# Nanobody mutations against phosphocarrier protein HPr

The target was phosphocarrier protein HPr from Desulfovibrionales.

Target sequence: MNTTDAITKQVYIRNELGLHARPAAQIAQEAAKFSAHIKLKVGDMEADAKSVLDILSLAAARGKSITLQAHGQDAEKAVGHLERFFLDGFGES

Starting nanobody (numbered sequentially, not by an antibody scheme): QVQLVESGGGLVQAGGSLRLSCAVSGRTLNIIAFGWFRQAPGKEREFVAGIRISDGETYVADSAKGRFTISRDNAKNSVYLQMDSLKPEDTALYYCAALRATRKEGSDTFTIEFYWGQGTQVTVSS

The two are predicted to dock like this:
């Protein structure tokens, strides 16, 4: 089966400080473990989840809904892994 | 270790311009990006602009798009933030940052670290 379907999930910012330097770095580190192309989308903006600078430019605050989208052989694993990271609030209150 | 020293801050009227400089020295191995962040009184430090070393691609936060430009001069080991059309809400302590990415021992993963300067004050009067 040769399909190029993207895996998509909605995730939310749960931590008080949002996507500041520390979570941005952590997201990029975790995303880099996967070969899939991974994007974070907020409104009209999108970011490469493997790029700390892209993530920081989203300026996503607590309560923001983010579309997590991945394409590639390990896309489902990548989305699942990153979703858990968002649910944990990046280890912050 | 890498050292970052900001300069160029000051007092300016709304609508004016400033150019911030960041002198980069020390150990630069595995530095993959430079950036500018700012912190206003009572607020969190926020991203302003960044530049990727590998290809020079720049990134600017939505609040500064069209007004601020980040650049880098390798010969002078310096990073700049050109700030135009300044507004009172741009008043903040501006920090230069370097981003280091190093591969963890025996692993396919990276450790990512931020290094910070001490900041330069920008004050925009109305």

The structures and binding effects described here were computed, so they are plausible estimates rather than measurements.

## L99I, I112A, F114L

This mutant changed three residues in the nanobody's CDR3. L99 lay against target V52, and F114 against target A21, V52 and L56. I112 touched target A25, Q29 and V52, and its backbone hydrogen-bonded to Q29.

Computed binding went down sharply, and no reliable complex emerged. Shrinking both 112 and 114 probably left the hydrophobic surface around target V52 poorly covered. The starting design remained the current lead.

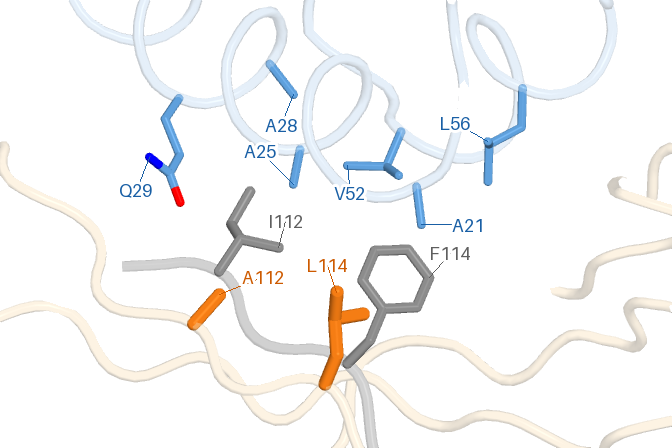
I112A and F114L (old side chains gray, new ones orange), overlaid on the starting pose beside target A21, A25, Q29, V52 and L56 (blue). These views use one predicted model apiece and draw its polar contacts as dashes; only those that persist from model to model count as bonds in the text.

## L99I, T109N, F114L

Here L99I and F114L, both beside target V52, were combined with T109N in CDR3, where threonine rested on target K33.

The mutant scored far below the starting design, with no dependable pose. Keeping I112 was not enough, which cast suspicion on the two shared mutations without separating them.

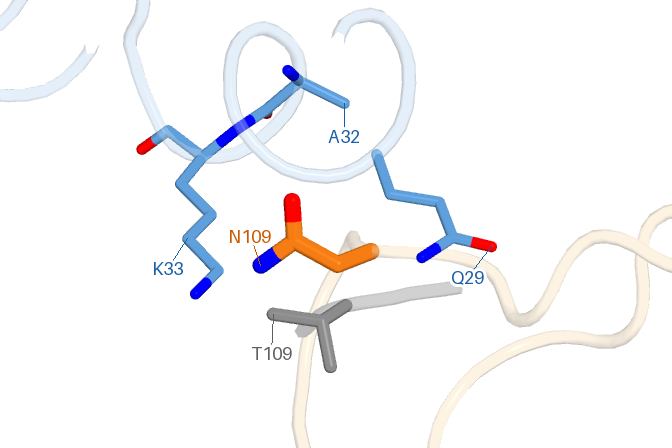
T109N overlaid on the starting pose, near target Q29, A32 and K33.

## G50Y, T111V, F114L

Nanobody G50 in CDR2 only grazed target L53, and T111 in CDR3 only grazed target Q29. Both were mutated along with F114, whose ring met target A21, V52 and L56.

The combination was predicted to be severely damaging, and its placement was uncertain. F114L was common to all three mutants so far, suggesting that leucine could not replace the broad ring, although a tyrosine at 50 may also have crowded the interface.

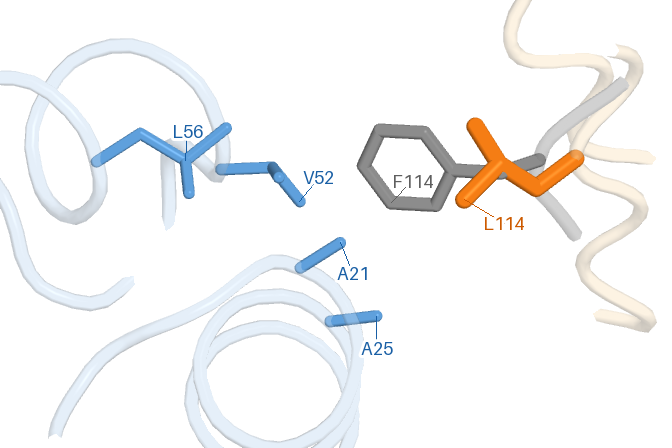
F114L overlaid on the starting pose, with target A21, A25, V52 and L56.

## R52V, Y59D

Both mutations fell in CDR2. Nanobody R52 brushed target S51 and L53, while Y59 lay against target L53 and D54 and hydrogen-bonded to D54.

This mutant badly underperformed in silico and gave no credible pose. Aspartate at 59 would give up the ring's packing and bring a negative charge near target D54. Losing the arginine could have made that charge balance worse.

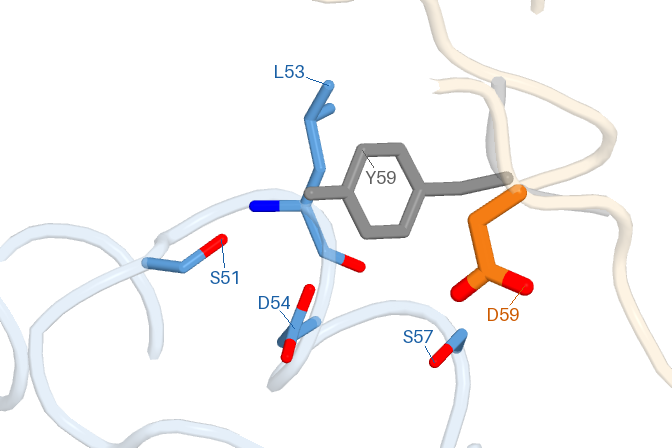
Y59D overlaid on the starting pose, facing target S51, L53, D54 and S57.

## L99I

This mutant carried only L99I, at the CDR3 position touching target V52.

Computed binding went up, and it became the current lead. I99 reached target L53 as well as V52. Elsewhere, nanobody Y59 gained contact with target S57, while I112 lost contact with V52. Isoleucine branches closer to the backbone than leucine, which may have suited these adjacent hydrophobic residues. L99I alone was therefore unlikely to explain the earlier losses.

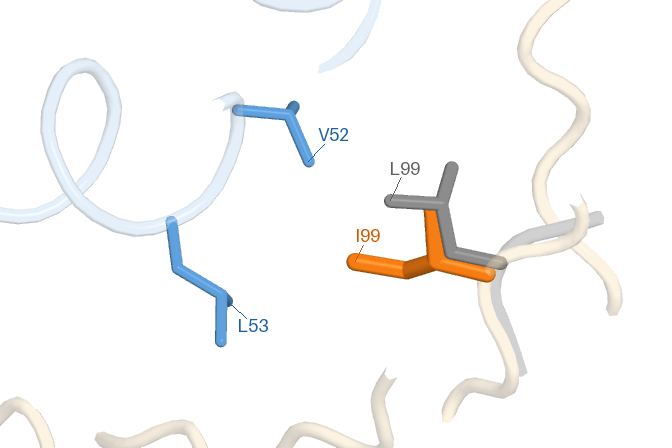
L99I beside target V52 and L53.

## I112L

In the current lead, nanobody I112 touched target A25 and Q29 and kept its backbone hydrogen bond to Q29. It was changed to its isomer, leucine.

Despite the similar chemistry, the mutant scored far below the lead and was not carried forward. No trustworthy pose was obtained, so contacts could not explain the drop.

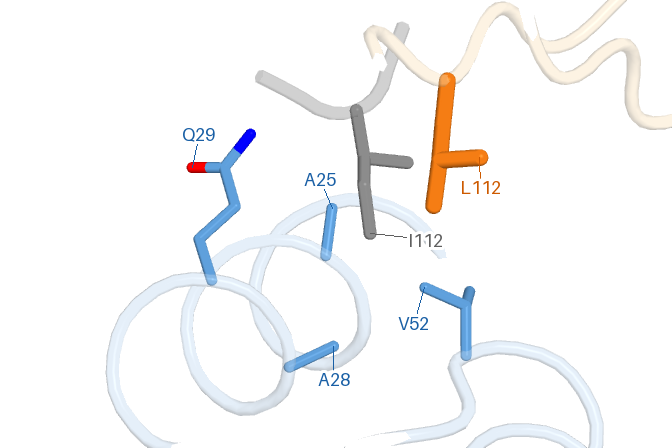
I112L with target A25, A28, Q29 and V52.

## E57K, T109D, I112L

I112L, beside target A25 and Q29, was now joined by two charge changes. Nanobody E57 in CDR2 had no consistent target contact, and T109 touched target K33.

The trio outperformed the current lead in silico and replaced it. L112 touched target A25, Q29 and V52 and retained the backbone hydrogen bond, while nanobody F110 gained contact with Q29. D109 stayed against target K33, and K57 made no lasting contact.

Aspartate could complement the positive charge of K33, and E57K might have eased longer-range repulsion from target D54, but neither was tested alone. The value of leucine at 112 apparently depended on the accompanying mutations.

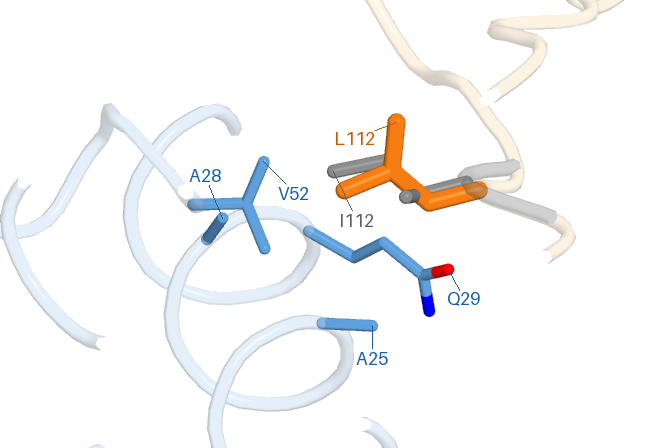
I112L in the triple mutant, with target A25, A28, Q29 and V52.

## I99M, L112Y

Two CDR3 side chains were exchanged: I99, which now touched only target V52, and L112, which spanned target A25, Q29 and V52.

The mutant scored below the current lead. M99 and Y112 preserved those contacts, and nanobody framework residue F37 gained target A21. However, nanobody F110 lost target Q29 and A32, and Y59 lost its hydrogen bond to target D54. The longer side chains may have shifted the nanobody enough to disturb other contacts.

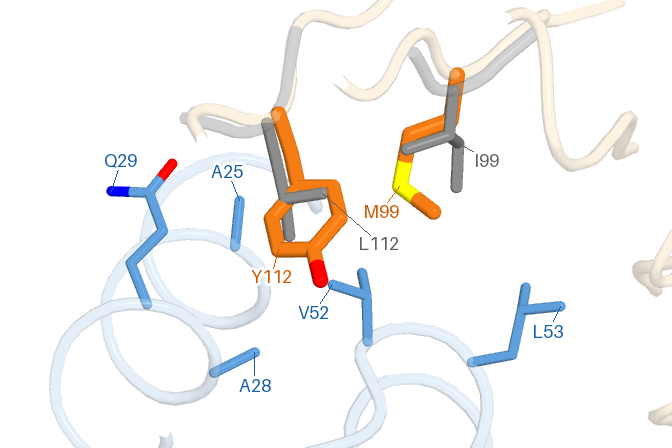
L112Y and I99M near target A25, Q29, V52 and L53.

## G50R, F114Y

Nanobody G50, at the fringe of target L53, became arginine. F114, which covered target A21, V52 and L56, gained a hydroxyl as tyrosine.

Computed binding fell steeply, leaving no reliable pose. Either a bulky charged residue at 50 or a polar group on the hydrophobic patch could have been responsible.

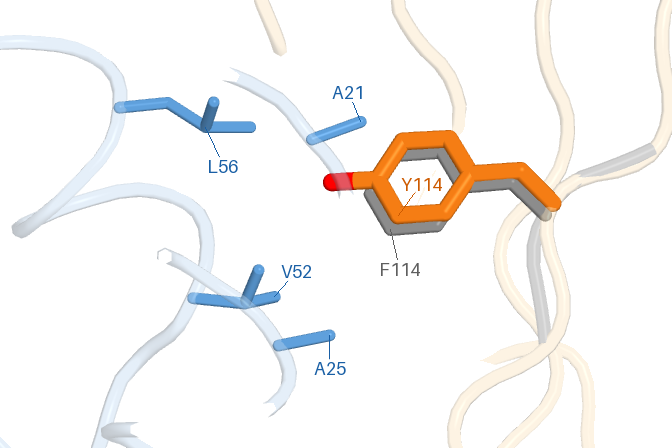
F114Y overlaid on the lead's pose, with target A21, A25, V52 and L56.

## A101L, F110Y, L112Y

In CDR3, A101 had no stable target contact, F110 rested on target Q29 and A32, and L112 met target A25, Q29 and V52.

These mutations were together predicted to be damaging. Y112 kept the old contacts and added target A28, but Y110 only skimmed Q29, and L101 made no steady contact. The lost packing at 110 probably outweighed the gain, whether its own hydroxyl or the neighboring tyrosine displaced the ring.

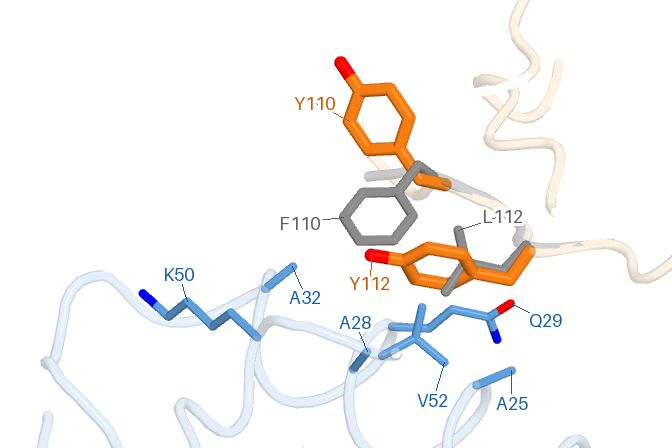
L112Y and F110Y near target A25, A28, Q29, A32 and V52.

## A33G, D109Q

Nanobody A33 in CDR1 packed against target L53, and D109 lay against target K33. This mutant removed the methyl group of the first and the charge of the second.

The pair was predicted to be advantageous and became the current lead. G33 made only slight contact with target L53, but nanobody I99 regained its packing there, and Q109 still touched K33. Glycine may have made room for L53 to settle against I99, though neither mutation was isolated. A negative charge at 109 was evidently not essential.

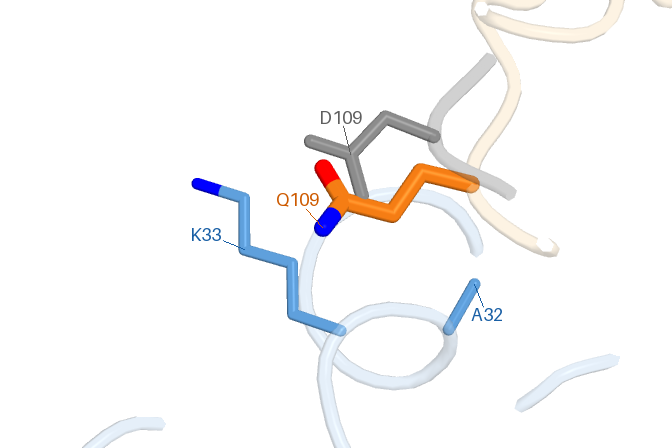
D109Q beside target A32 and K33.

## K104D, Q109D, F110I

Within CDR3, K104 had no persistent target contact, Q109 touched target K33, and F110 now covered target A28, Q29 and A32.

The changes were predicted to be tolerated, scoring about level with the current lead, which was kept. D109 held K33, and D104 made no steady contact. I110 retained Q29 and A32 but not A28, and nanobody L112 lost target V52. A branched hydrophobic residue seemed able to do much of the ring's job, unless the added negative charges masked a cost.

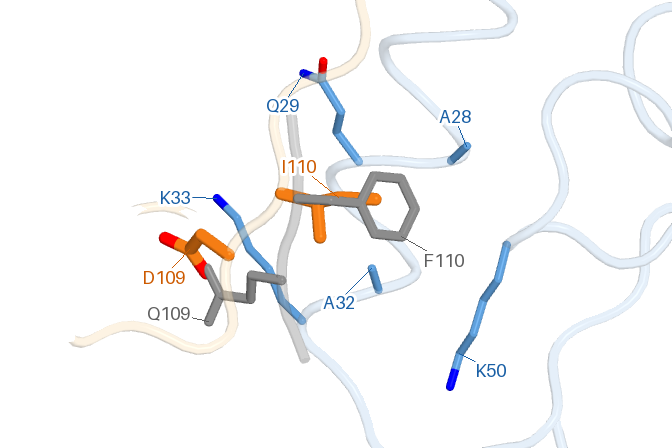
F110I and Q109D with target A28, Q29, A32 and K33.

## I99L, F110P

Nanobody I99, against target V52 and L53, reverted to leucine. F110, against target A28, Q29 and A32, became proline.

The mutant scored far below the current lead. L99 touched only V52, and P110 scarcely reached Q29. Nanobody L112 lost target A25 and V52 while gaining A28, and F37 picked up target A21. Proline's small ring and constrained backbone probably disturbed the loop, on top of undoing the favorable L99I.

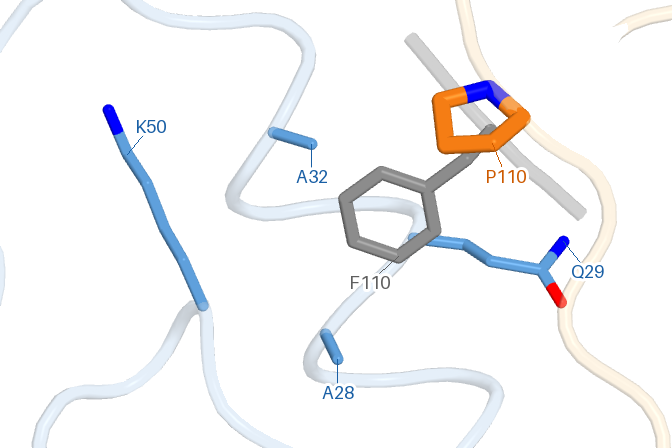
F110P near target A28, Q29 and A32.

## L112S

This single mutation put a small polar residue in place of nanobody L112, which touched target A25, Q29 and V52 and hydrogen-bonded to Q29 through its backbone.

Computed binding went down heavily. S112 touched only A25, and the hydrogen bond disappeared. Nanobody I99 also lost target V52, and F110 lost target A28. Hydrophobic bulk at 112 appeared to hold the loop in place, supporting even a bond made by the backbone.

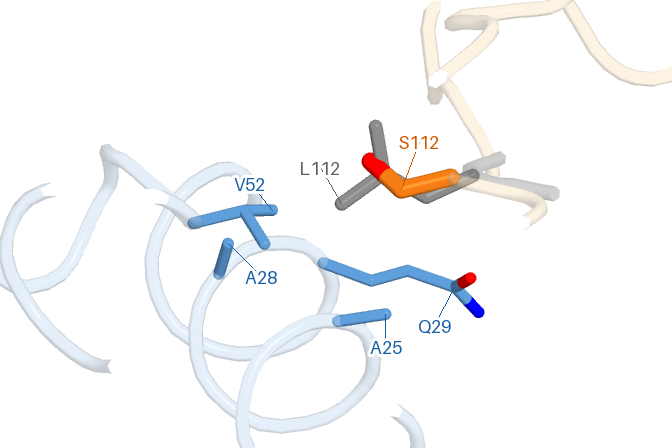
L112S with target A25, A28, Q29 and V52.

## F34H, G50Y, Y59Q

Nanobody F34 in CDR1 and G50 in CDR2 were both in marginal contact with target L53. Y59 lay across target L53, D54 and S57 and hydrogen-bonded to D54.

The mutant underperformed by a wide margin in silico, with no convincing pose. Glutamine can hydrogen-bond but lacks tyrosine's flat packing surface. Crowding at 50, or a disturbed fold from replacing the probably inward-facing F34, could also have contributed.

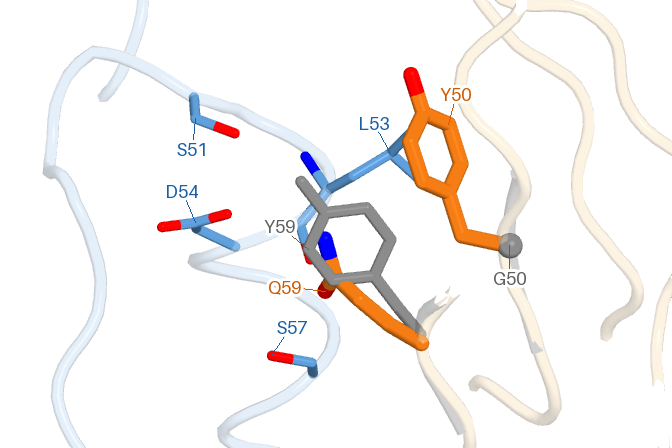
Y59Q and G50Y overlaid on the lead's pose, near target S51, L53, D54 and S57.

## Q109T, F110Y, L112Y

These mutations ran along the CDR3 stretch facing a target helix. Q109 touched target K33, F110 touched A28, Q29 and A32, and L112 touched A25, Q29 and V52.

They were predicted to be strongly damaging. T109 kept K33 and Y112 added A28, but Y110 again only brushed Q29. The backbone hydrogen bond from 112 was lost, as was the contact of nanobody I99 with target V52. The paired tyrosines seemed too bulky to sit together on this helix.

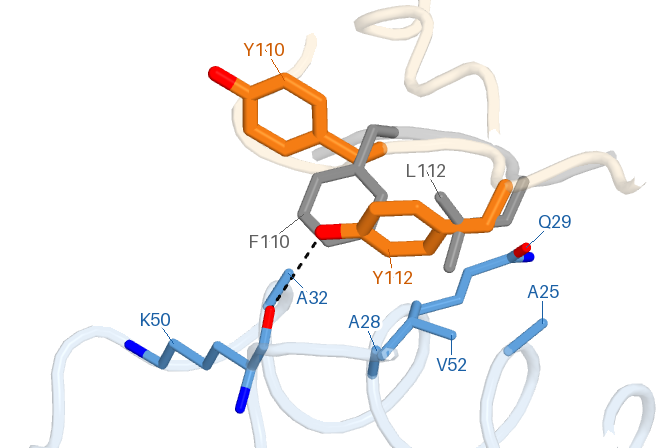
L112Y and F110Y alongside target A25, A28, Q29, A32 and V52.

## G50R, T111E, F114V

Nanobody G50 and T111, which lightly touched target L53 and Q29 respectively, received charged side chains. F114, against target A21, V52 and L56, shrank to valine.

Computed binding dropped far below that of the current lead, and no reliable complex formed. Valine was probably too short to cover the patch, and arginine may have been hard to fit beside L53, but the effects could not be separated.

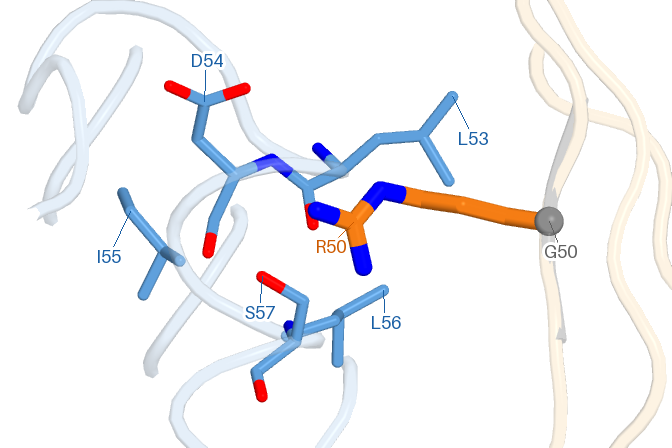
G50R overlaid on the lead's pose, near target L53, D54, L56 and S57.

## The resulting design

The best design overall was the lead established by A33G and D109Q. Relative to the start, it carried A33G, E57K, L99I, T109Q and I112L. It far outperformed the starting design in silico, and its interface was predicted with confidence.

Final sequence: QVQLVESGGGLVQAGGSLRLSCAVSGRTLNIIGFGWFRQAPGKEREFVAGIRISDGKTYVADSAKGRFTISRDNAKNSVYLQMDSLKPEDTALYYCAAIRATRKEGSDQFTLEFYWGQGTQVTVSS

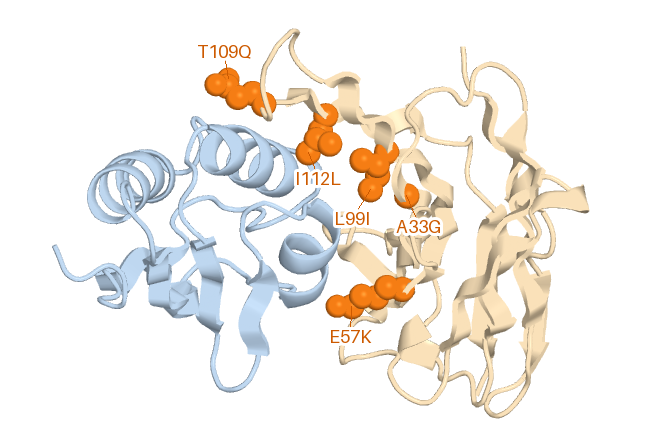
The whole final complex, with the target in pale blue, the nanobody in pale orange and the side chains that differ from the start as orange spheres.

## What the predictions favored against HPr

The predictions favored close hydrophobic coverage of target A21, V52, L53 and L56. Nanobody F114 spanned A21, V52 and L56, and isoleucine at 99, preferred over leucine, reached V52 and L53. The framework residues were never varied: F37 met target L56, F47 met L53, L56 and S57, W116 met A21, and E44 met L17.

Along the target helix from A25 to K33, the predictions favored a medium-sized aliphatic residue at nanobody 112, with its backbone bonded to Q29. Leucine served there only in combination with other mutations. Position 110 suited phenylalanine or possibly isoleucine, while 109 accepted glutamine or aspartate against K33. On the other side, nanobody Y59 supplied both a ring for packing and a hydrogen bond to target D54.

The clearest thing to avoid was a small polar residue at 112. Computed binding also fell in every mutant that replaced F114 or Y59, enlarged G50, put tyrosine at 112, or put tyrosine or proline at 110. Those mutations always came with others, so their individual costs remained uncertain.